Fitting a helical minibinder to a HEPN domain protein

How does a small protein grip a surface where oily rings lie among charged side chains? Burying the rings shields them from water, but burying a charge without a partner is costly. This site, on a RiboL-PSP-HEPN domain-containing protein from Nostocales, poses that problem. Nobody has made or assayed these binders, so every structure and outcome here is computed.

Target: MNQSILAHRQKIDNLFKKFASFTEPEIQSEWSKYLCILISGFIEESLRVLLEKYCENKASPNIQKFVTKQIQDITNCKTSRITEILGKFSPIWESEFTNKIQAESKIVDEIKNSIDSVVINRHKIAHGKSVGMSYNNVSTWYKNVKKAVEILEEIIK

Starting binder, 91 residues: SRELLLRVFRIVREEFKDEIEEAVEAFEEYLKDYGIDSELIEAFREMVKNPNEENADRILEVLEKQGISPLSFLSMFVGFLAIYEYYRRNR

Structure prediction before any mutation:
């Protein structure tokens, strides 16, 4: 596993452990919003890091610079955005990601829906809208996001 | 409560260590915009710099004078952190 991604994941894992000990519902709810923001950032940063690493291994310095500039502002990584970005590099990567998150899901579209739930709730939080997510929801989404990032790492080589 | 304040502020200090001053300034401006007393803002700044029992007790004392519950204050602070985290990624 990429060291930057592992360090980022370990940081979020540790925060979940720390926040689980809060018994005050009001505080736990606000921490859940904070975690949702961090998880959405973890998806975005992981995708960017993996694509940069791929280009580092495959491309001349000038091409690396161009690609880095194209992907430096990756945001809004719902599942369709992820497949769109992967497809710009390889249609094989796009289909592999779709197939692998589907195969890894215990419940139909479990991983896809977890990624998309993180992103839609992040948008709500950012616009001051009401969110109907619980700490347990965010914890479950994060487990599935970790699986998705592992799949991205398998694909982007 | 003292323990709740300490737990929250120690986590925040750890998570924002390289950016703590910027995050603190943003929250202070947020508090000023809502008309929060400068005494509370000063106590908050000291607690962020040094999360300890003395500074936690100072915040509790100031909150009591203002009629603000510690839970309401902490909920506002943590809620602000989520929004702050979102927007700092767009710099």
């Amino acid at each position: 596993m990429n060291q930057s991604i592992l360090a980022h994941r370990q940081k979020i894992d540790n925060l979940f452990k720390k926040f689980a000990s809060f018994t005050e519902p009001e505080i736990q709810s606000e921490w859940s919003k904070y975690l949702c923001i961090l998880i959405s950032g973890f998806i975005e940063e992981s995708l960017r890091v993996l694509l940069e690493k791929y280009c580092e291994n495959k491309a001349s310095p000038n091409i690396q610079k161009f690609v880095t500039k194209q992907i430096q502002d990756i945001t809004n990584c719902k599942t369709s955005r992820i497949t769109e970005i992967l497809g710009k590099f390889s249609p094989i990567w796009e289909s592999e990601f779709t197939n692998k998150i589907q195969a890894e899901s215990k419940i139909v579209d479990e991983i896809k829906n977890s990624i998309d739930s993180v992103v839609i709730n992040r948008h709500k939080i950012a616009h001051g809208k009401s969110v109907g997510m619980s700490y347990n929801n965010v914890s479950t989404w994060y487990k599935n996001v970790k699986k998705a990032v592992e799949i991205l790492e398998e694909i982007i080589k | 409560s003292r323990e709740l304040l300490l737990r929250v502020f120690r986590i925040v200090r750890e998570e924002f260590k390289d950016e703590i001053e910027e995050a603190v300034e943003a929250f202070e401006e947020y508090l000023k915009d809502y008309g929060i007393d400068s005494e509370l803002i000063e106590a908050f700044r000291e607690m962020v710099k040094n999360p300890n029992e003395e500074n936690a007790d100072r915040i509790l004392e100031v909150l009591e004078k203002q009629g603000i519950s510690p839970l309401s204050f902490l909920s506002m602070f943590v809620g602000f952190l989520a929004i702050y985290e979102y927007y700092r990624r767009n710099r």

The binder meets the target with its first and fifth helices. Substitutions are always in the binder, and each variant is built on and compared with the incumbent, the best design so far.

We begin with alanine in place of Ser72, which has no steady contact, and isoleucine in place of Val78, which rests on target Glu30 and Trp31. Is binding increased, decreased or unchanged?

Prediction: greatly increased, and both substitutions are carried forward. Ile78 additionally reaches target Ile27, while Ala72 makes no steady contact. The extra carbon may fill a hydrophobic gap, though alanine could also help by favoring the helix.

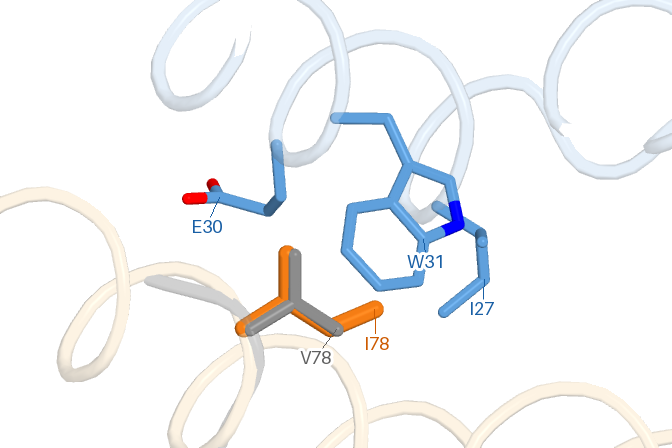
Isoleucine in place of Val78 near target Ile27, Glu30 and Trp31, with the old side chain gray, the new orange and the target blue. Throughout, dashed lines are the polar contacts of just the one model drawn; some don't hold up in repeat predictions, and the text doesn't count them.

Take tryptophan in place of Leu74, which lies against target Ile27, and asparagine in place of Tyr87, which grazes target Ala126. Do they affect binding at all?

Prediction: yes, they weaken it greatly. No reliable bound structure emerges, so contacts cannot explain the loss. The bulky indole may simply not fit.

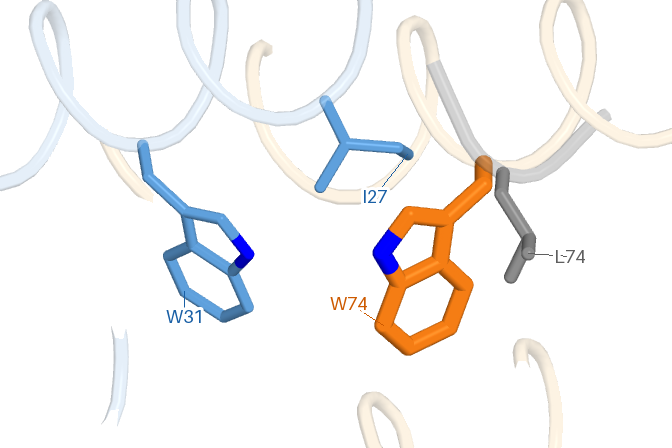
Tryptophan in place of Leu74, with target Ile27 and Trp31.

Binder Arg7 hydrogen-bonds to target Ser21, including its backbone, and lies on target Phe22. Would you call leucine in place of Arg7, with tryptophan in place of the peripheral Tyr87, a gain or a loss?

Prediction: seemingly a loss. Leu7 keeps the contact with Phe22 but cannot form the hydrogen bonds, a plausible cost. Trp87 still only grazes target Ala126.

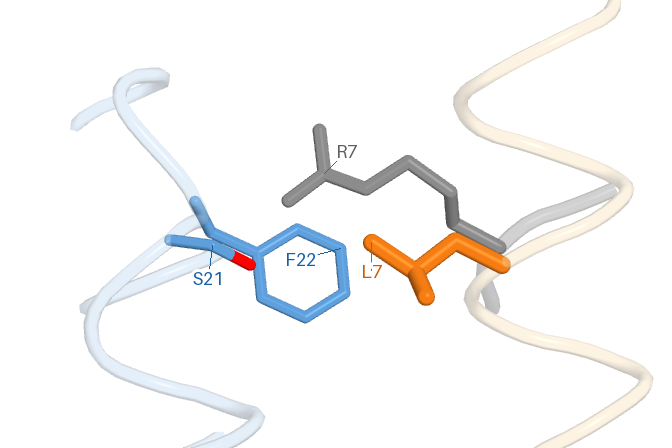
Leucine in place of Arg7, with target Ser21 and Phe22.

Binder Glu14 forms a salt bridge with target Lys18, and binder Tyr86 covers target Ile37, Arg122 and Ala126. What do you expect from methionine in place of Glu14 and tryptophan in place of Tyr86?

Prediction: likely much impaired. Met14 only brushes Lys18, and Trp86 keeps the same neighbors. The lost bridge or the larger ring could be responsible.

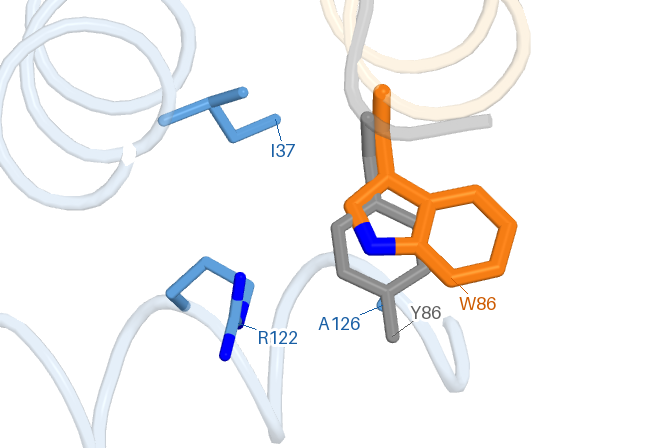
Tryptophan in place of Tyr86, with target Ile37, Arg122 and Ala126.

Consider glutamine in place of Arg7, the partner of target Ser21, and alanine in place of Ser75, which skims target Glu26, Ile27 and Glu30. Does binding rise, fall or hold?

Prediction: it holds about level, and the incumbent stays. Gln7 loses the backbone bond but still hydrogen-bonds to Ser21 and lies on Phe22, suggesting that polarity matters more here than charge. Ala75 remains marginal.

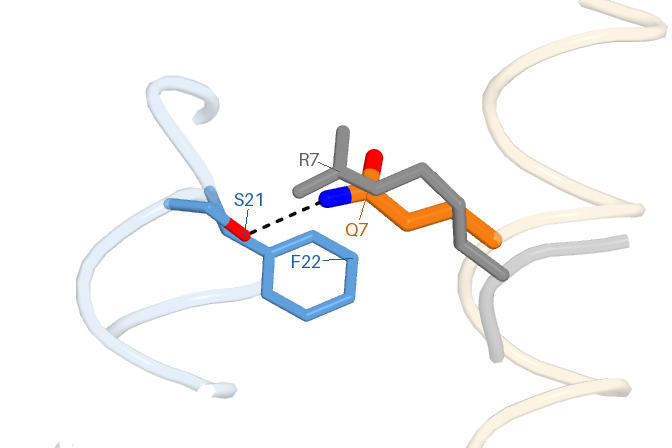
Glutamine in place of Arg7, with target Ser21 and Phe22.

Does anything happen with phenylalanine in place of Arg7, beside target Ser21 and Phe22, and tryptophan in place of Glu85, which lies along target Tyr34, Ile37 and Leu38?

Prediction: yes, binding weakens sharply. The complex cannot be modelled with confidence. Either rigid ring may crowd a space that suits a flexible chain.

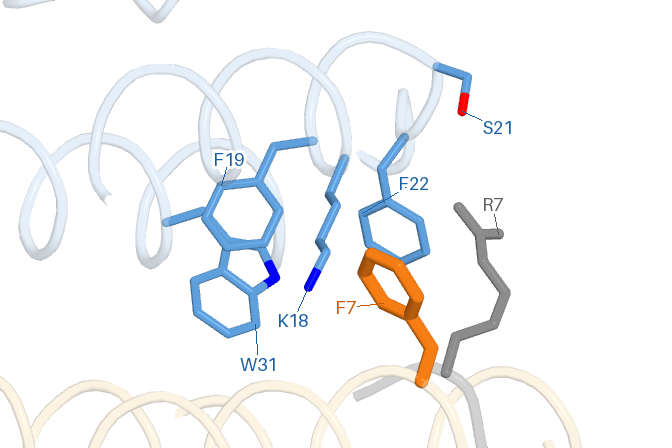
Phenylalanine in place of Arg7, with target Lys18, Phe19, Ser21, Phe22 and Trp31.

Binder Ile11 sits against target Lys18, Phe19 and Phe22, and binder Leu71 against target Glu24 and Ile27. Is valine in place of Ile11, with threonine in place of Leu71, a gain or a loss?

Prediction: apparently a loss. Val11 trades Lys18 for target Trp31, and Thr71 leaves both its partners for target Glu26. The shorter side chains probably bury less hydrophobic surface.

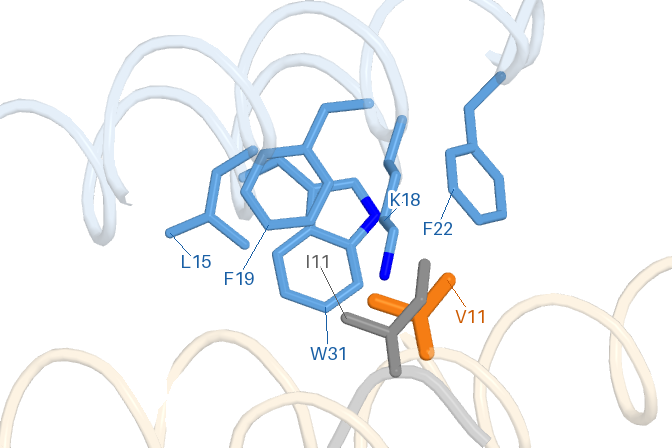
Valine in place of Ile11, with target Leu15, Lys18, Phe19, Phe22 and Trp31.

What should follow from tyrosine in place of Arg7, with its bonds to target Ser21, and alanine in place of Phe16, which just reaches target Tyr34?

Prediction: binding is likely much impaired. No dependable arrangement is found, leaving the cause open. The ring may fit poorly, or Phe16 may support the binder's own fold.

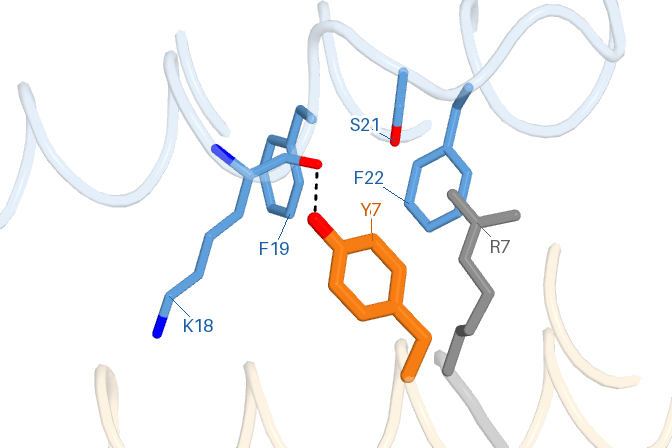
Tyrosine in place of Arg7, with target Lys18, Phe19, Ser21 and Phe22.

In the incumbent, Glu14 pairs with target Lys18 and Arg89 with target Glu44. With tyrosine in place of Glu14 and leucine in place of Arg89, is binding increased, decreased or unchanged?

Prediction: essentially unchanged, so neither is kept. Both salt bridges vanish, and Tyr14 finds no steady partner. Leu89 settles on target Gly41, binder Phe16 gains target Leu15 and Trp31, and binder Ile83 closes on target Ile125. The new packing may offset the bridges, or they may be worth little.

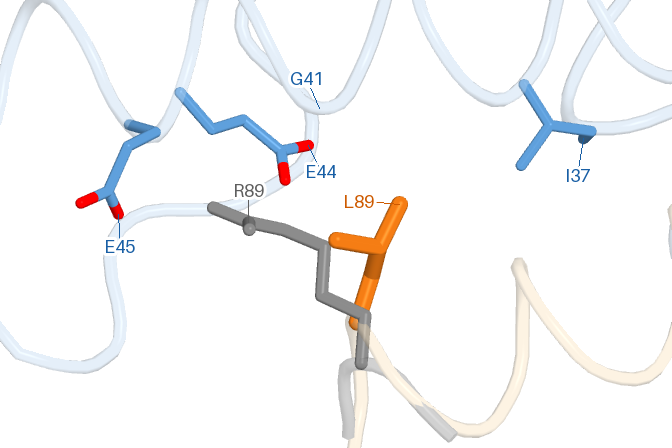
Leucine in place of Arg89, with target Ile37, Gly41, Glu44 and Glu45.

Try leucine in place of Ile11, among target Lys18, Phe19 and Phe22, and tyrosine in place of Ser75, barely reaching target Glu26, Ile27 and Glu30. Does binding notice?

Prediction: yes, it weakens greatly. Leu11 keeps its neighbors, and Tyr75 presses on Glu26 and Ile27. Binder Tyr87 gains a hydrogen bond to the backbone of target Ala126, but binder Leu71 loses target Glu24. The ring may shift the helix, or leucine's branching may fit badly.

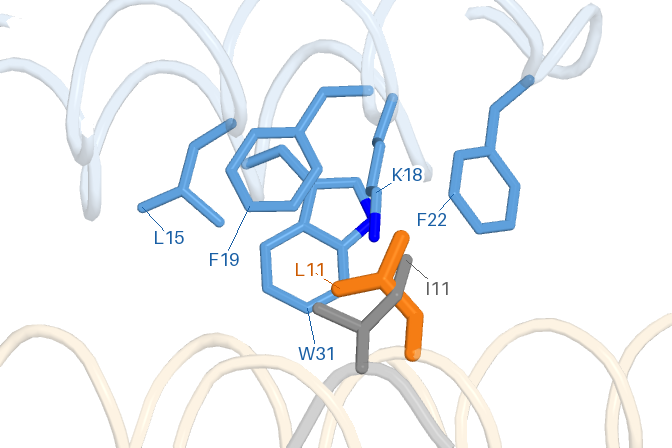
Leucine in place of Ile11, with target Leu15, Lys18, Phe19, Phe22 and Trp31.

How would you judge isoleucine in place of Ser75, at the fringe of target Glu26, Ile27 and Glu30, with leucine in place of Ile83, which grazes target Ile125?

Prediction: seemingly a wash, and neither is kept. Ile75 leans on both glutamates and Leu83 on target Ala126, while binder Leu71 again loses target Glu24. The gains and loss may cancel.

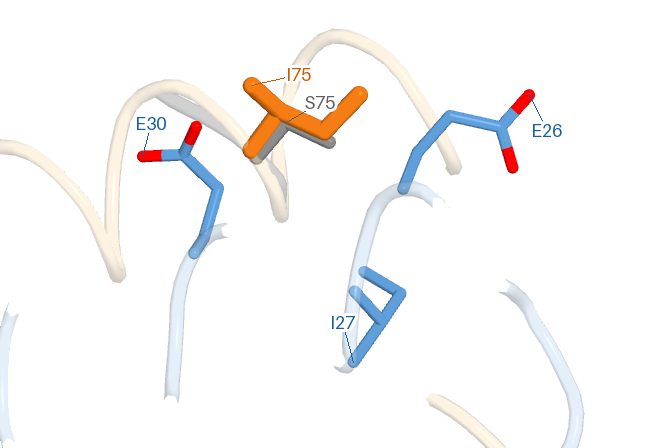
Isoleucine in place of Ser75, with target Glu26, Ile27 and Glu30.

What do you expect from alanine in place of the lightly touching Ser75, with glutamine in place of Arg89, the partner of target Glu44?

Prediction: likely improved, and both enter the incumbent. Gln89 exchanges the salt bridge for a hydrogen bond to the backbone of target Ile37, while Ala75 still touches lightly. That bond may help, as may alanine's preference for helices, but neither substitution is tested alone.

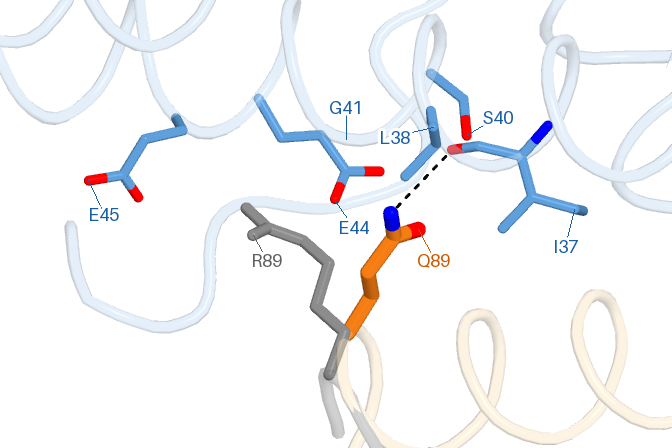
Glutamine in place of Arg89, with target Ile37, Leu38, Ser40, Gly41, Glu44 and Glu45.

Now take glycine in place of Ala26, in the second helix and without steady target contact, and alanine in place of Leu81, which rests on target Tyr34. Does binding rise, fall or hold?

Prediction: it rises, and both are carried forward. Gly26 stays out of contact, and Ala81 still meets Tyr34. Binder Ile11 and Val12 gain target Trp31, and binder Glu15 hydrogen-bonds to Tyr34, although the Glu14 salt bridge goes. Less bulk may let the first helix settle closer.

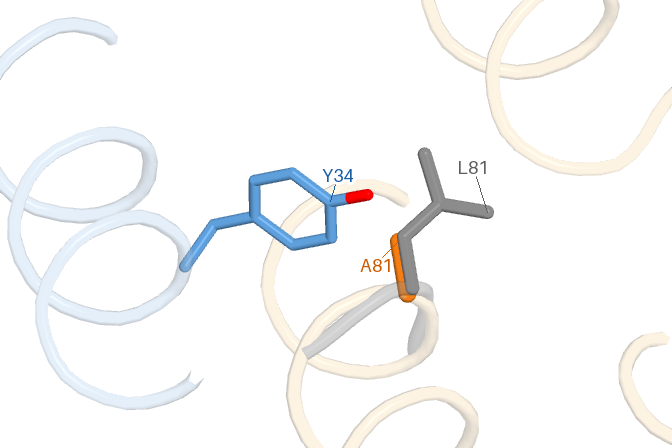
Alanine in place of Leu81, with target Tyr34.

Binder Glu15 now pairs with target Lys11, touches target Leu15 and bonds to target Tyr34, while binder Ile83 grazes target Ile125. Do histidine in place of Glu15 and alanine in place of Ile83 matter?

Prediction: yes, they weaken binding greatly. His15 keeps the Tyr34 bond and reaches target Leu38 but loses Lys11 and Leu15, and Ala83 has no steady contact. The Glu14 bridge returns, yet leaving Lys11 without its acid may cost more.

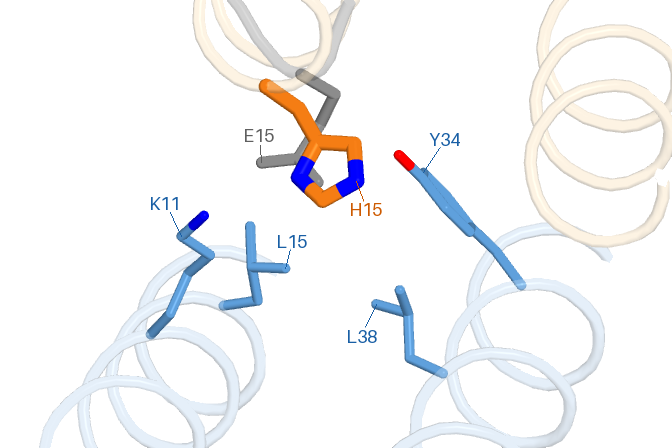
Histidine in place of Glu15, with target Lys11, Leu15, Tyr34 and Leu38.

Is it a gain or a loss to put phenylalanine in place of Leu74, on target Ile27, and serine in place of Ala82, on target Tyr34?

Prediction: seemingly a large loss. Phe74 keeps Ile27, Ser82 adds a hydrogen bond to the backbone of Tyr34, and the Glu14 bridge reappears, but binder Val12 loses target Trp31. The added bulk may pry the surfaces apart, or the hydroxyl may be costly to bury.

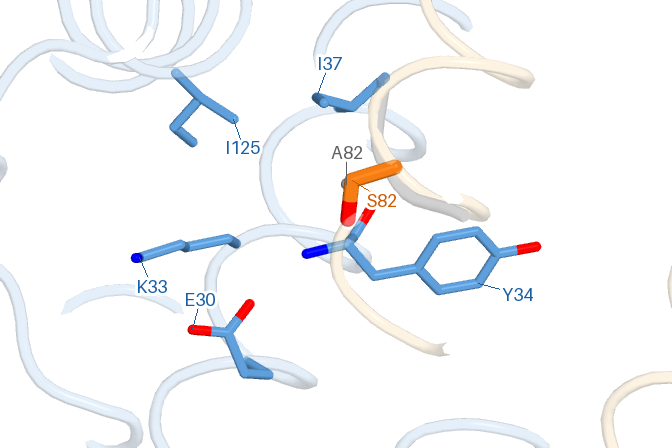
Serine in place of Ala82, with target Glu30, Lys33, Tyr34, Ile37 and Ile125.

Binder Ile11 now contacts target Phe19, Phe22 and Trp31, and binder Leu71 contacts target Glu24 and Ile27. What follows from leucine in place of Ile11 and tyrosine in place of Leu71?

Prediction: binding is likely much impaired. Leu11 exchanges Trp31 for target Lys18, and Tyr71 loses Ile27. The lost hydrophobic packing probably outweighs the Glu14 bridge, which forms again.

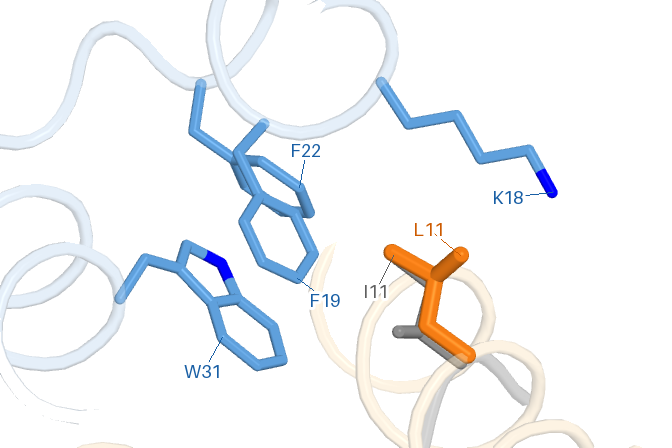
Leucine in place of Ile11, with target Lys18, Phe19, Phe22 and Trp31.

The best design therefore carries Gly26, Ala72, Ala75, Ile78, Ala81 and Gln89. It is predicted to bind far better than the start, with a confidently modelled interface.

Final binder: SRELLLRVFRIVREEFKDEIEEAVEGFEEYLKDYGIDSELIEAFREMVKNPNEENADRILEVLEKQGISPLAFLAMFIGFAAIYEYYRQNR

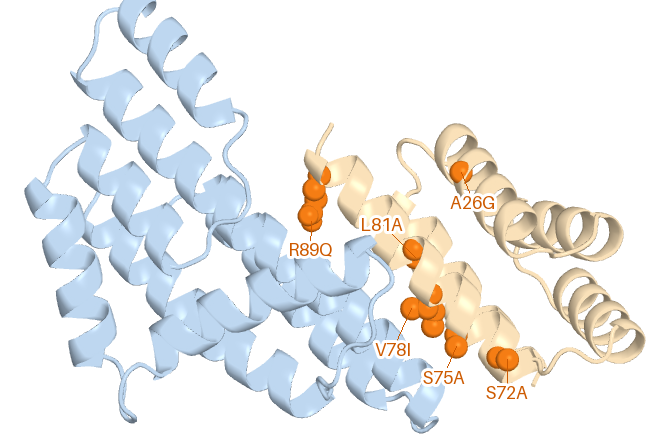
The final complex, with the target pale blue, the binder pale orange and the substituted side chains as orange spheres.

So what does this target want? Because substitutions come in pairs, the lessons for single positions are inferences. The predictions favor aliphatic side chains over target Phe19, Phe22, Ile27 and Trp31: binder Leu4, Val8, Ile11, Val12, Leu71, Leu74 and Ile78. They favor alanine at binder positions 81 and 82 against target Tyr34, with binder Glu85 and Tyr86 retained over target Ile37.

Among polar contacts, they favor arginine or glutamine at binder position 7 for target Ser21, glutamate at 15 for target Lys11 and Tyr34, and glutamine at 89 for the backbone of target Ile37. The salt bridges to target Lys18 and Glu44 appear dispensable. The predictions argue against replacing binder Ile11 with leucine or valine, and against new or larger aromatic rings at binder positions 7, 71, 74, 75, 85 and 86.